The binder covers a surface of the bacterial flavodoxin-like protein WrbA that has two neighbouring parts. In one, a helix lies beside several strands. In the other, short helices and loops display aromatic rings and prolines.

Target sequence: MKITIIHGQNHQGSTYHLAHMIADRTGGEITEFFLPKDFEGICVGCTTCILRDEHKCPHYDRLEPVTKALDEADVIILASPVYVYHCTGQMKMLLDHYGYRWMIHRPRQAMFTKQAVCVSTAAGAGTASTNKDMADSLFFCGVPKIYKYGINIHSMS

Starting binder sequence: MSDIMTSVEEIVENPGRDSKKAQYRYGKRLYQKYVKKHQGSTDPLTQMRVANARENIELLNQL

Modelled complex:
């Protein structure tokens, strides 16, 4: 079982630990990326991936290791703290690069059997909306089976 | 916490219990549920999402 974890921040905080509570117990092979450390590139909507080829994306060389790990995964974990009722900007930055997979209606068949987990932590509110944003990104790319976990941590003194 | 442990059991056991055909059927039902809920929407983004979900249903019908 191959597991790919995408962390919406560089540091190993509460959201990191919650993601690992799930991933470490599966006994699977874990590949993980921390954003923006392991990928930084803002999608500006040039449409090259749609009109030509996803390999022609200006960020392809930096993006390819993440894309390969996501495509090879049996389980995808998106883990982000809640920033202003959403996932982190760097998580959204990554996810923007995969619009070609649902905008041109050609998801990879192998996506339909993947499982996903969306994990978020908040000091107050916003885990539901954050997890929904991340889950929608996967659902419309062909991953229908998605678990969602949001935990409020403001009372953990 | 028990909800998290239940999900881990499902993740570990699901590929061994469910055939690919059963997994495709389950995914198809989730996309059909989305279409049924949102097909009347006038929001352009939601209309695109409904079209995407319909295409996923068509692909799953062939699997």
């Amino acid at each position: 079982m191959k597991i790919t974890i995408i962390h919406g921040q560089n540091h190993q905080g509460s959201t990191y630990h919650l993601a690992h509570m799930i991933a470490d117990r599966t006994g699977g092979e874990i590949t993980e990326f921390f954003l923006p450390k392991d990928f930084e590139g803002i999608c500006v909507g040039c449409t090259t991936c749609i009109l030509r080829d996803e390999h022609k994306c200006p960020h392809y060389d930096r993006l390819e290791p993440v894309t390969k790990a996501l495509d090879e995964a049996d389980v995808i974990i998106l883990a982000s703290p809640v920033y202003v009722y959403h996932c982190t900007g760097q998580m959204k930055m990554l996810l923007d690069h995969y619009g070609y997979r649902w905008m041109i209606h050609r998801p990879r068949q192998a996506m339909f059997t993947k499982q996903a987990v969306c994990v978020s932590t908040a000091a107050g509110a916003g885990t539901a909306s954050t997890n929904k944003d991340m889950a929608d990104s996967l659902f419309f790319c062909g991953v229908p089976k998605i678990y969602k976990y949001g935990i409020n941590i403001h009372s953990m003194s | 916490m028990s909800d998290i442990m239940t999900s881990v059991e499902e993740i570990v056991e699901n590929p061994g219990r469910d055939s690919k055909k059963a997994q495709y059927r389950y995914g198809k039902r989730l996309y059909q549920k989305y279409v049924k809920k949102h097909q009347g929407s006038t929001d352009p983004l939601t209309q695109m999402r409904v079209a995407n979900a319909r295409e996923n249903i068509e692909l799953l019908n062939q699997l």

The binder has 63 residues in three helices. Helix 1 lies against target I22, R25, Y147 and Y149, while helices 2 and 3 cover target W102, H105, F112, F139, F140 and P144. Below, residues numbered above 63 belong to the target, and lower numbers belong to the binder unless marked otherwise. All structures are computed, and each effect on binding reflects a prediction model's assessment of the interface, not a measurement. The starting binder serves as the first lead.

## Candidate 1: I4H and V8Y

In helix 1, I4 rests on Y149 and V8 on target I22 and R25. With both mutations, the candidate is predicted to bind about as well as the current lead, which stays. The binder shifts, H4 finds no stable partner, and Y8 only grazes target R25 and Y149, so the larger ring apparently adds little here.

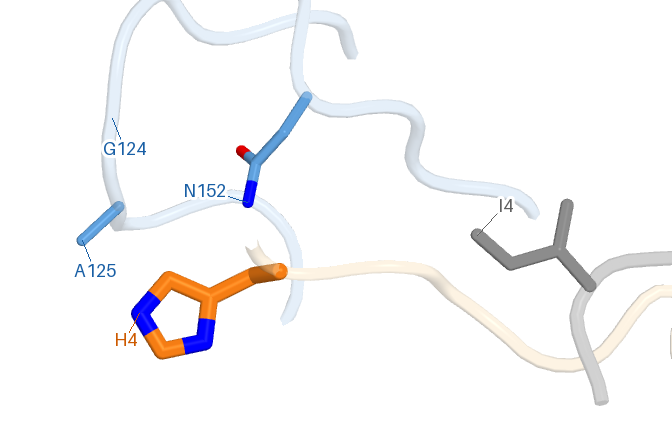
I4H near target G124, A125 and N152, with the old binder overlaid on the new pose, the old side chain gray, the new one orange and target residues blue. These views use one predicted model apiece and draw its polar contacts as dashes; the text counts only contacts that most of the models share.

## Candidate 2: I11K and L45A

I11 in helix 1 touches target M1 and Y147 and has a backbone hydrogen bond to Q115, while L45 in helix 3 brushes W102. Predicted binding is essentially unchanged, and neither mutation is kept. A45 makes no lasting contact, but K11 lies against Y147 and forms a backbone hydrogen bond to it. Lysine's hydrocarbon stem may stand in for isoleucine.

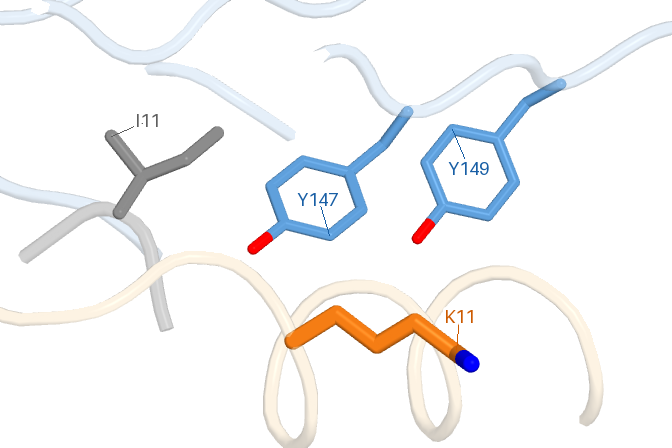
I11K in overlay, with target Y147 and Y149.

## Candidate 3: P15A and E55F

P15, in the loop after helix 1, grazes Q115, and E55 in helix 3 touches and hydrogen-bonds to H105. The pair makes no appreciable difference to predicted binding and is set aside. A15 remains peripheral, and F55 meets H105 without the hydrogen bond, perhaps trading polar contact for comparable ring packing.

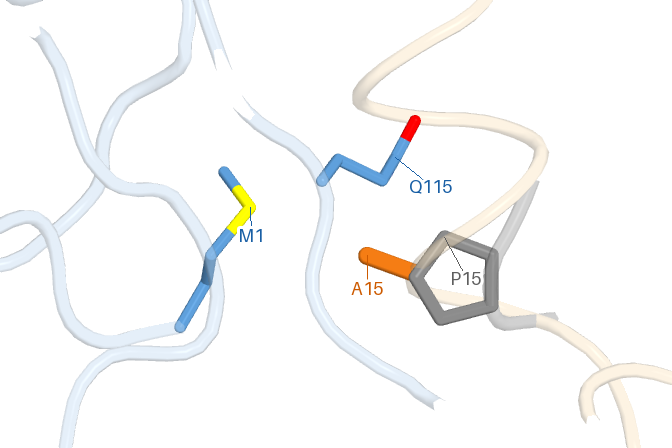
P15A beside target M1 and Q115.

## Candidate 4: V8L and I11V

V8 contacts target I22 and R25, and I11 contacts target M1, Q115 and Y147. This candidate is predicted to bind much like the current lead and does not replace it. L8 meets target M21 and I22, and V11 moves to Y149, suggesting that this surface accepts several arrangements of aliphatic side chains.

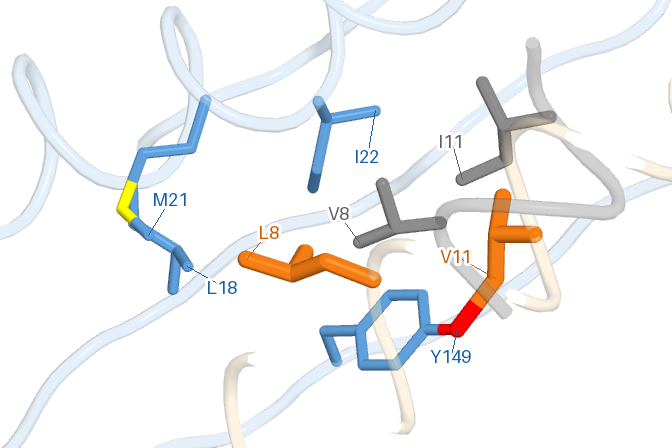
V8L and I11V in overlay, with target L18, M21, I22 and Y149.

## Candidate 5: M1P and E55A

The binder's M1 has no consistent partner, while E55 hydrogen-bonds to H105. The candidate is predicted to bind better and becomes the current lead. P1 is also free of the target, and A55 still touches H105. Alanine may avoid the cost of stripping water from a carboxylate, but the contacts do not explain the gain or assign it to either mutation.

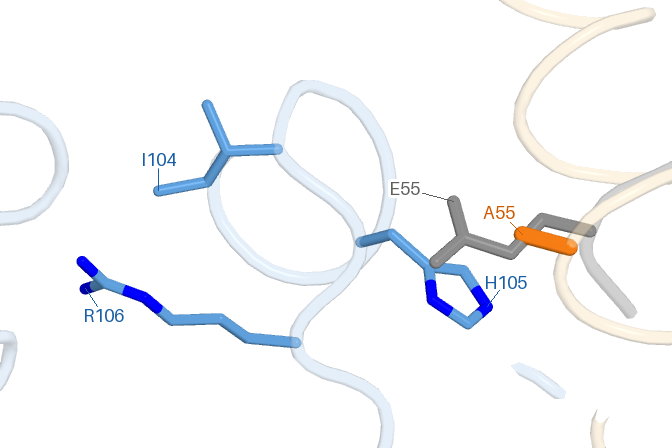
E55A beside target I104, H105 and R106.

## Candidate 6: M5V and L60Y

M5 in helix 1 lies against target R25, and L60 in helix 3 against F112. Predicted binding is far worse, and both mutations are dropped. V5 scarcely reaches target R25. Y60 still meets F112, but Y31 loses that ring and Q23 loses T113, so the bulky tyrosine may crowd helix 2.

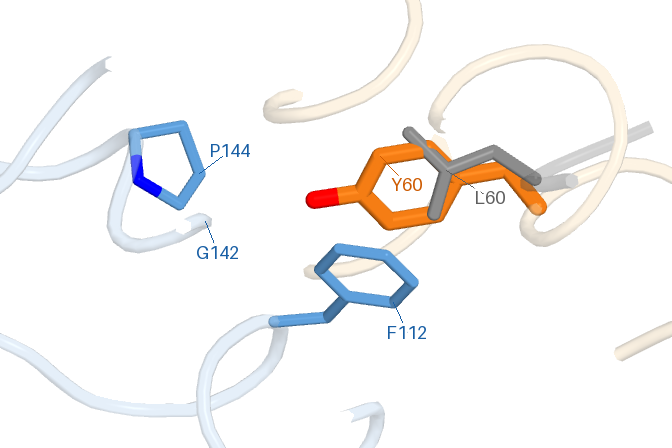
L60Y with target F112, G142 and P144.

## Candidate 7: V8E and Y24I

V8 sits on target I22 and R25, and Y24 in helix 2 covers F112 and T113. The candidate is predicted to bind worse, so the current lead stands. The binder shifts, E8 hydrogen-bonds to T127 and the A128 backbone, and I24 retains only T113. The new polar bonds probably fail to repay the lost nonpolar packing.

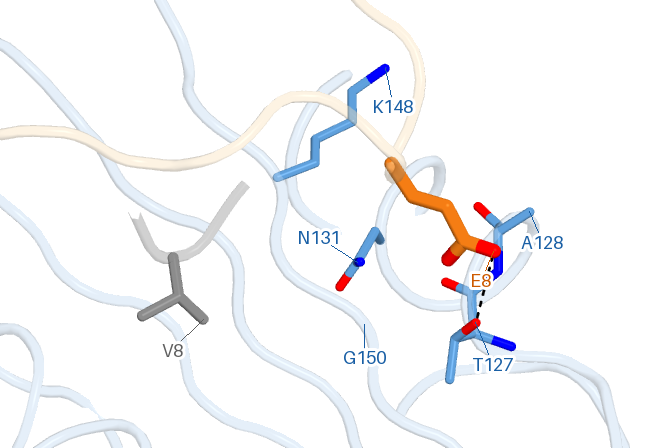
V8E in overlay, with target T127, A128, N131 and K148.

## Candidate 8: Y24F and N56Y

Y24 touches F112 and T113, while N56 in helix 3 touches F112 and hydrogen-bonds to H105. Worse binding is predicted, and the pair is discarded. F24 keeps both partners, whereas Y56 gives up the H105 bond and engages F140. M48 and R49 lose contacts with M103 and W102, respectively, which suggests that extra bulk unsettles helix 3.

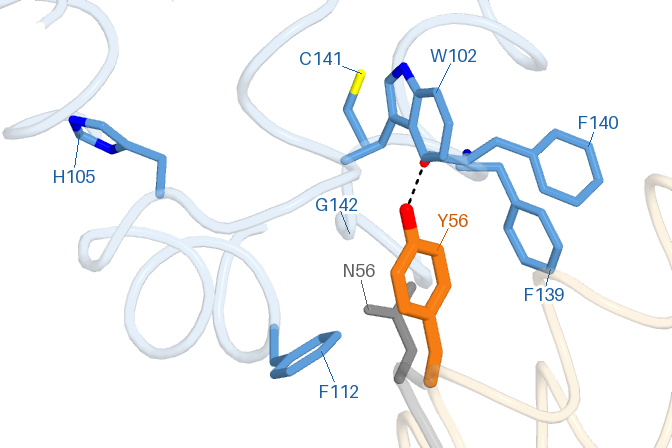
N56Y among target W102, H105, F112, F139 and F140.

## Candidate 9: L45V and R49Y

In the current lead, both helix 3 residues touch W102, and R49 also reaches F140. The candidate is predicted to bind worse and is not retained. Y49 keeps arginine's partners, but V45 leaves W102 and M48 leaves M103. A shorter side chain beside a rigid ring may follow this surface less closely.

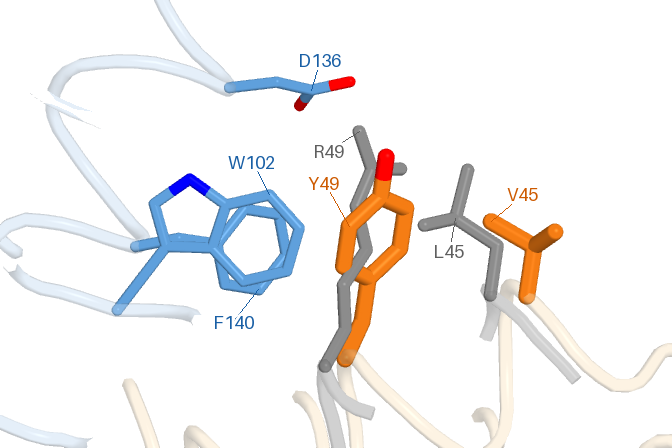
L45V and R49Y with target W102, D136 and F140.

## Candidate 10: V8M, Y34M and L63N

V8 contacts target I22 and R25, Y34 in helix 2 spans F139 and F140, and the terminal L63 touches Q109. Together the mutations worsen predicted binding, and none is kept. M8 preserves its contacts and N63 hydrogen-bonds to Q109, but M34 only skims F139. Reduced aromatic packing along helix 2 is a plausible cause.

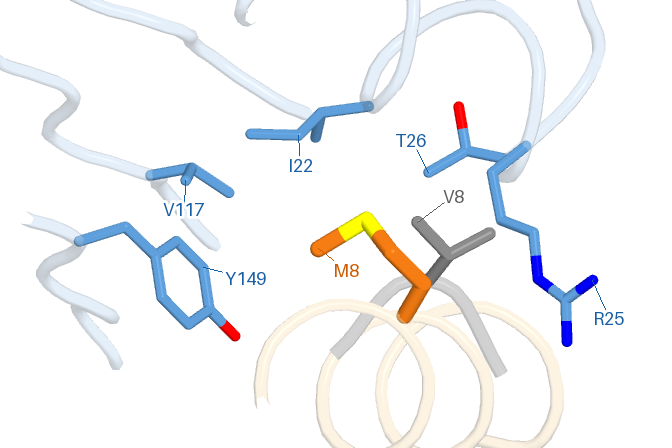
V8M with target I22, R25, T26, V117 and Y149.

## Candidate 11: P15W and L30Y

P15 lightly touches target M1, and L30 in helix 2 rests on F139 and P144. The current lead holds, since this candidate is predicted to bind worse. W15 engages target M1 and hydrogen-bonds to D74, while Y30 exchanges F139 for K145. Y31 loses its bond to the F139 backbone and Y34 loses F140, losses that may outweigh the new loop contacts.

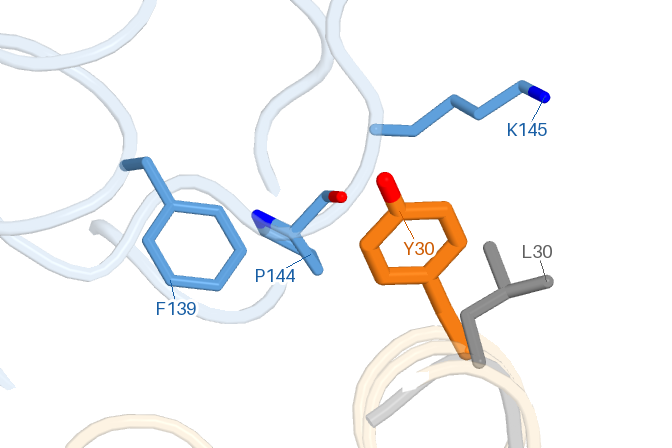
L30Y in overlay, with target F139, P144 and K145.

## Candidate 12: V12L, K20I and N52S

V12 in helix 1 touches target T26, K20 in helix 2 grazes T113, and N52 in helix 3 meets W102 and hydrogen-bonds to the F140 backbone. Predicted binding stays level, and the mutations are not adopted. Each replacement repeats its predecessor's contacts, so serine seems able to fill asparagine's role.

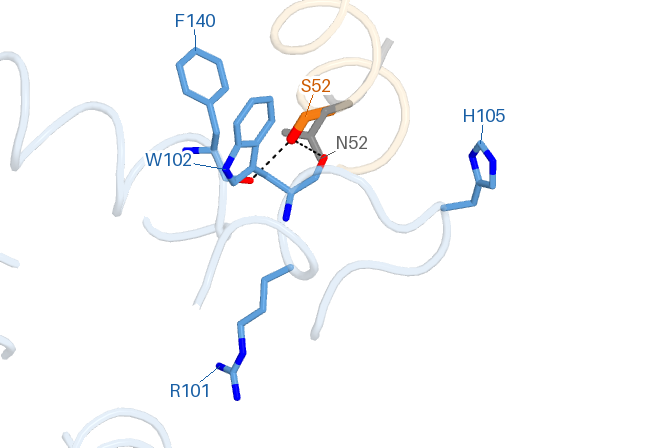
N52S with target R101, W102, H105 and F140.

## Candidate 13: V8Y and L30E

V8 lies on target I22 and R25, and L30 on F139 and P144. This combination is predicted to bind better, and both mutations join the current lead. The binder shifts: Y8 meets target M21 and Y149, I11 gains target I22 and Y149, and E30 keeps F139. Repacking of helix 1 may explain the gain. V8Y brought no benefit alongside I4H, however, so it may need I4 or E30.

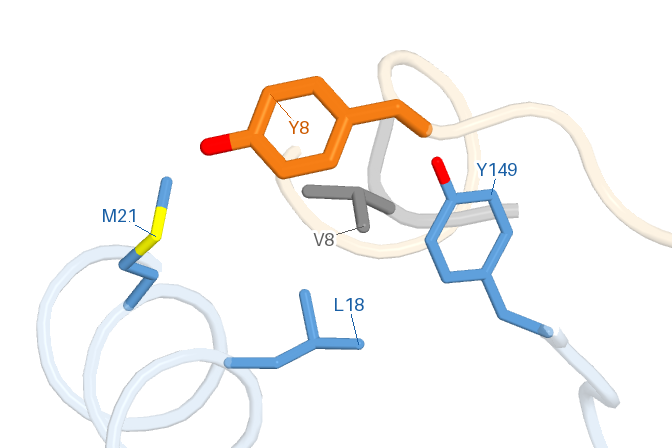
V8Y in overlay, with target L18, M21 and Y149.

## Candidate 14: M5L and S7M

In helix 1, M5 now just brushes K148, and S7 brushes Y149. The candidate is predicted to bind about equally well, leaving the current lead in place. L5 has no stable partner, and M7 settles on Y147 and Y149 as the binder shifts. Y8 and I11 lose Y149, so one contact seems merely to replace others.

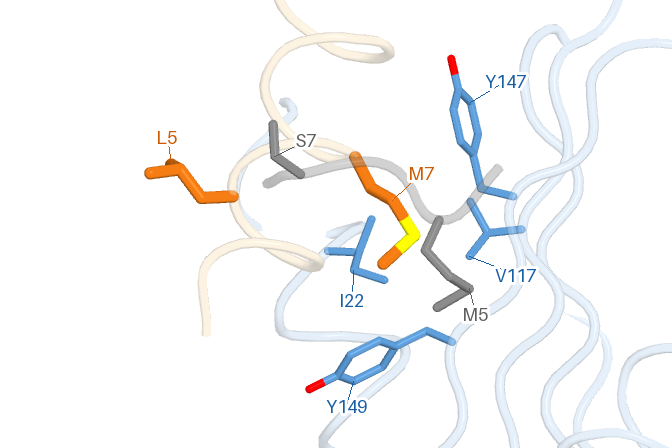
M5L and S7M in overlay, with target I22, V117, Y147 and Y149.

## Candidate 15: T6I, L45R and A51F

T6 in helix 1 shares a backbone hydrogen bond with K148. In helix 3, L45 grazes W102 and A51 sits against H105. Far worse binding is predicted, and all three mutations are rejected. None of the new residues holds a target contact, and N52 loses its W102 packing and swaps its bond to the F140 backbone for one to that of W102. Phenylalanine may be too large for alanine's place, though no mutation is tested alone.

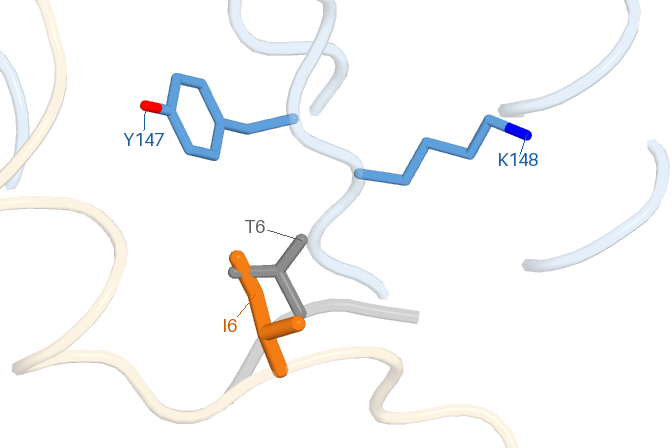
T6I beside target Y147 and K148.

## Candidate 16: V12L, P15L and Y31W

V12 contacts target I22 and R25, and P15 contacts V117 and Y147. Y31 in helix 2 touches F139, G142 and P144 and hydrogen-bonds to the F139 backbone. The candidate is predicted to bind better and takes over as the current lead. L12 keeps target R25, L15 adds V75, and W31 adds F112 and V143 while losing the hydrogen bond. Broader nonpolar coverage probably helps, although the credit cannot be divided.

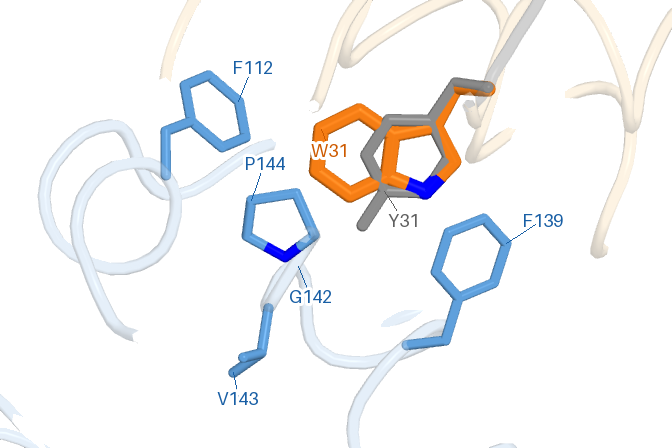
Y31W with target F112, F139, G142, V143 and P144.

## Candidate 17: Y26I, G27I and L59Q

In helix 2, Y26 lies along P144 and K145, and G27 just reaches P144. L59 in helix 3 covers P107, Q109 and F112. This candidate is predicted to bind far worse and is dropped. I26 keeps its partners and I27 presses on F139 and P144, but Q59 retains only F112, and W31 loses V143. Crowding at the former glycine and polarity at position 59 may both contribute.

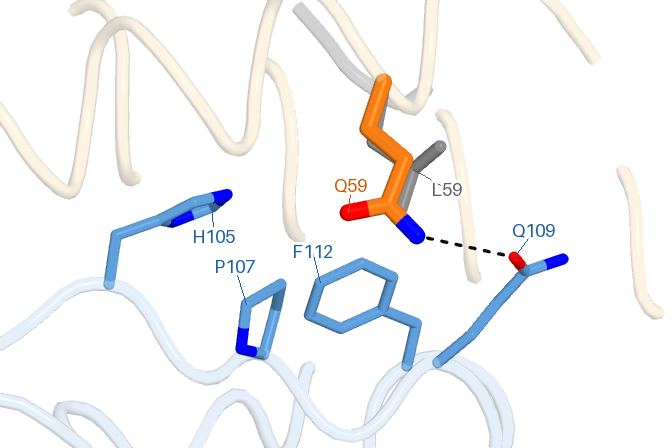
L59Q with target H105, P107, Q109 and F112.

## What the target wants

Candidate 16 is the best design overall and is predicted to bind far better than the start. It carries M1P, V8Y, V12L, P15L, L30E, Y31W and E55A.

Final binder sequence: PSDIMTSYEEILENLGRDSKKAQYRYGKREWQKYVKKHQGSTDPLTQMRVANARANIELLNQL

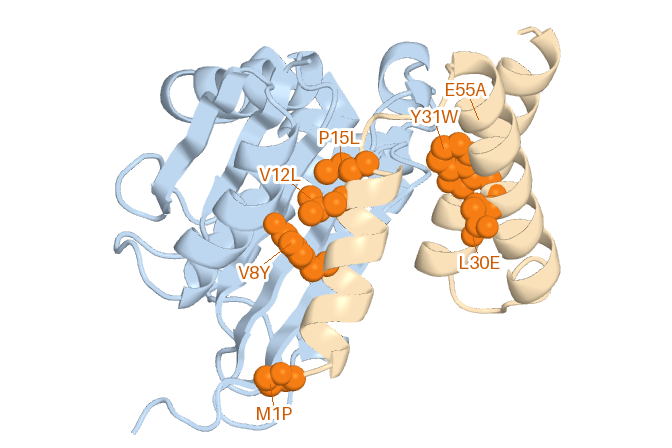
The final complex, with the target pale blue, the binder pale orange and side chains that differ from the start as orange spheres.

On the helix-and-strand surface, the predictions favor a nonpolar face made of I4, Y8, I11, L12 and L15, covering target M21, I22, R25, V75, V117, Y147 and Y149. This face tolerates several packing arrangements. At its edge, D18 adds a hydrogen bond to Q115 and a salt bridge to K145.

On the aromatic surface, they favor rings at binder positions 24, 31 and 34 against F112, F139 and F140, with leucines at 59 and 60 around F112. Helix 3 follows W102, H105 and P107 with flexible M48 and R49, alanines at 51 and 55, and a small polar residue at 52 that bonds to the F140 backbone.

The predictions disfavor combinations that put large rings at 30, 49, 51, 56 or 60, add bulk at 27, remove the ring at 24 or 34, or place a charge at 8 or a polar group at 59. Since every mutation comes with others, these preferences are inferences, but they suggest that a new contact is worth little if it disturbs the packing on the target's aromatic residues.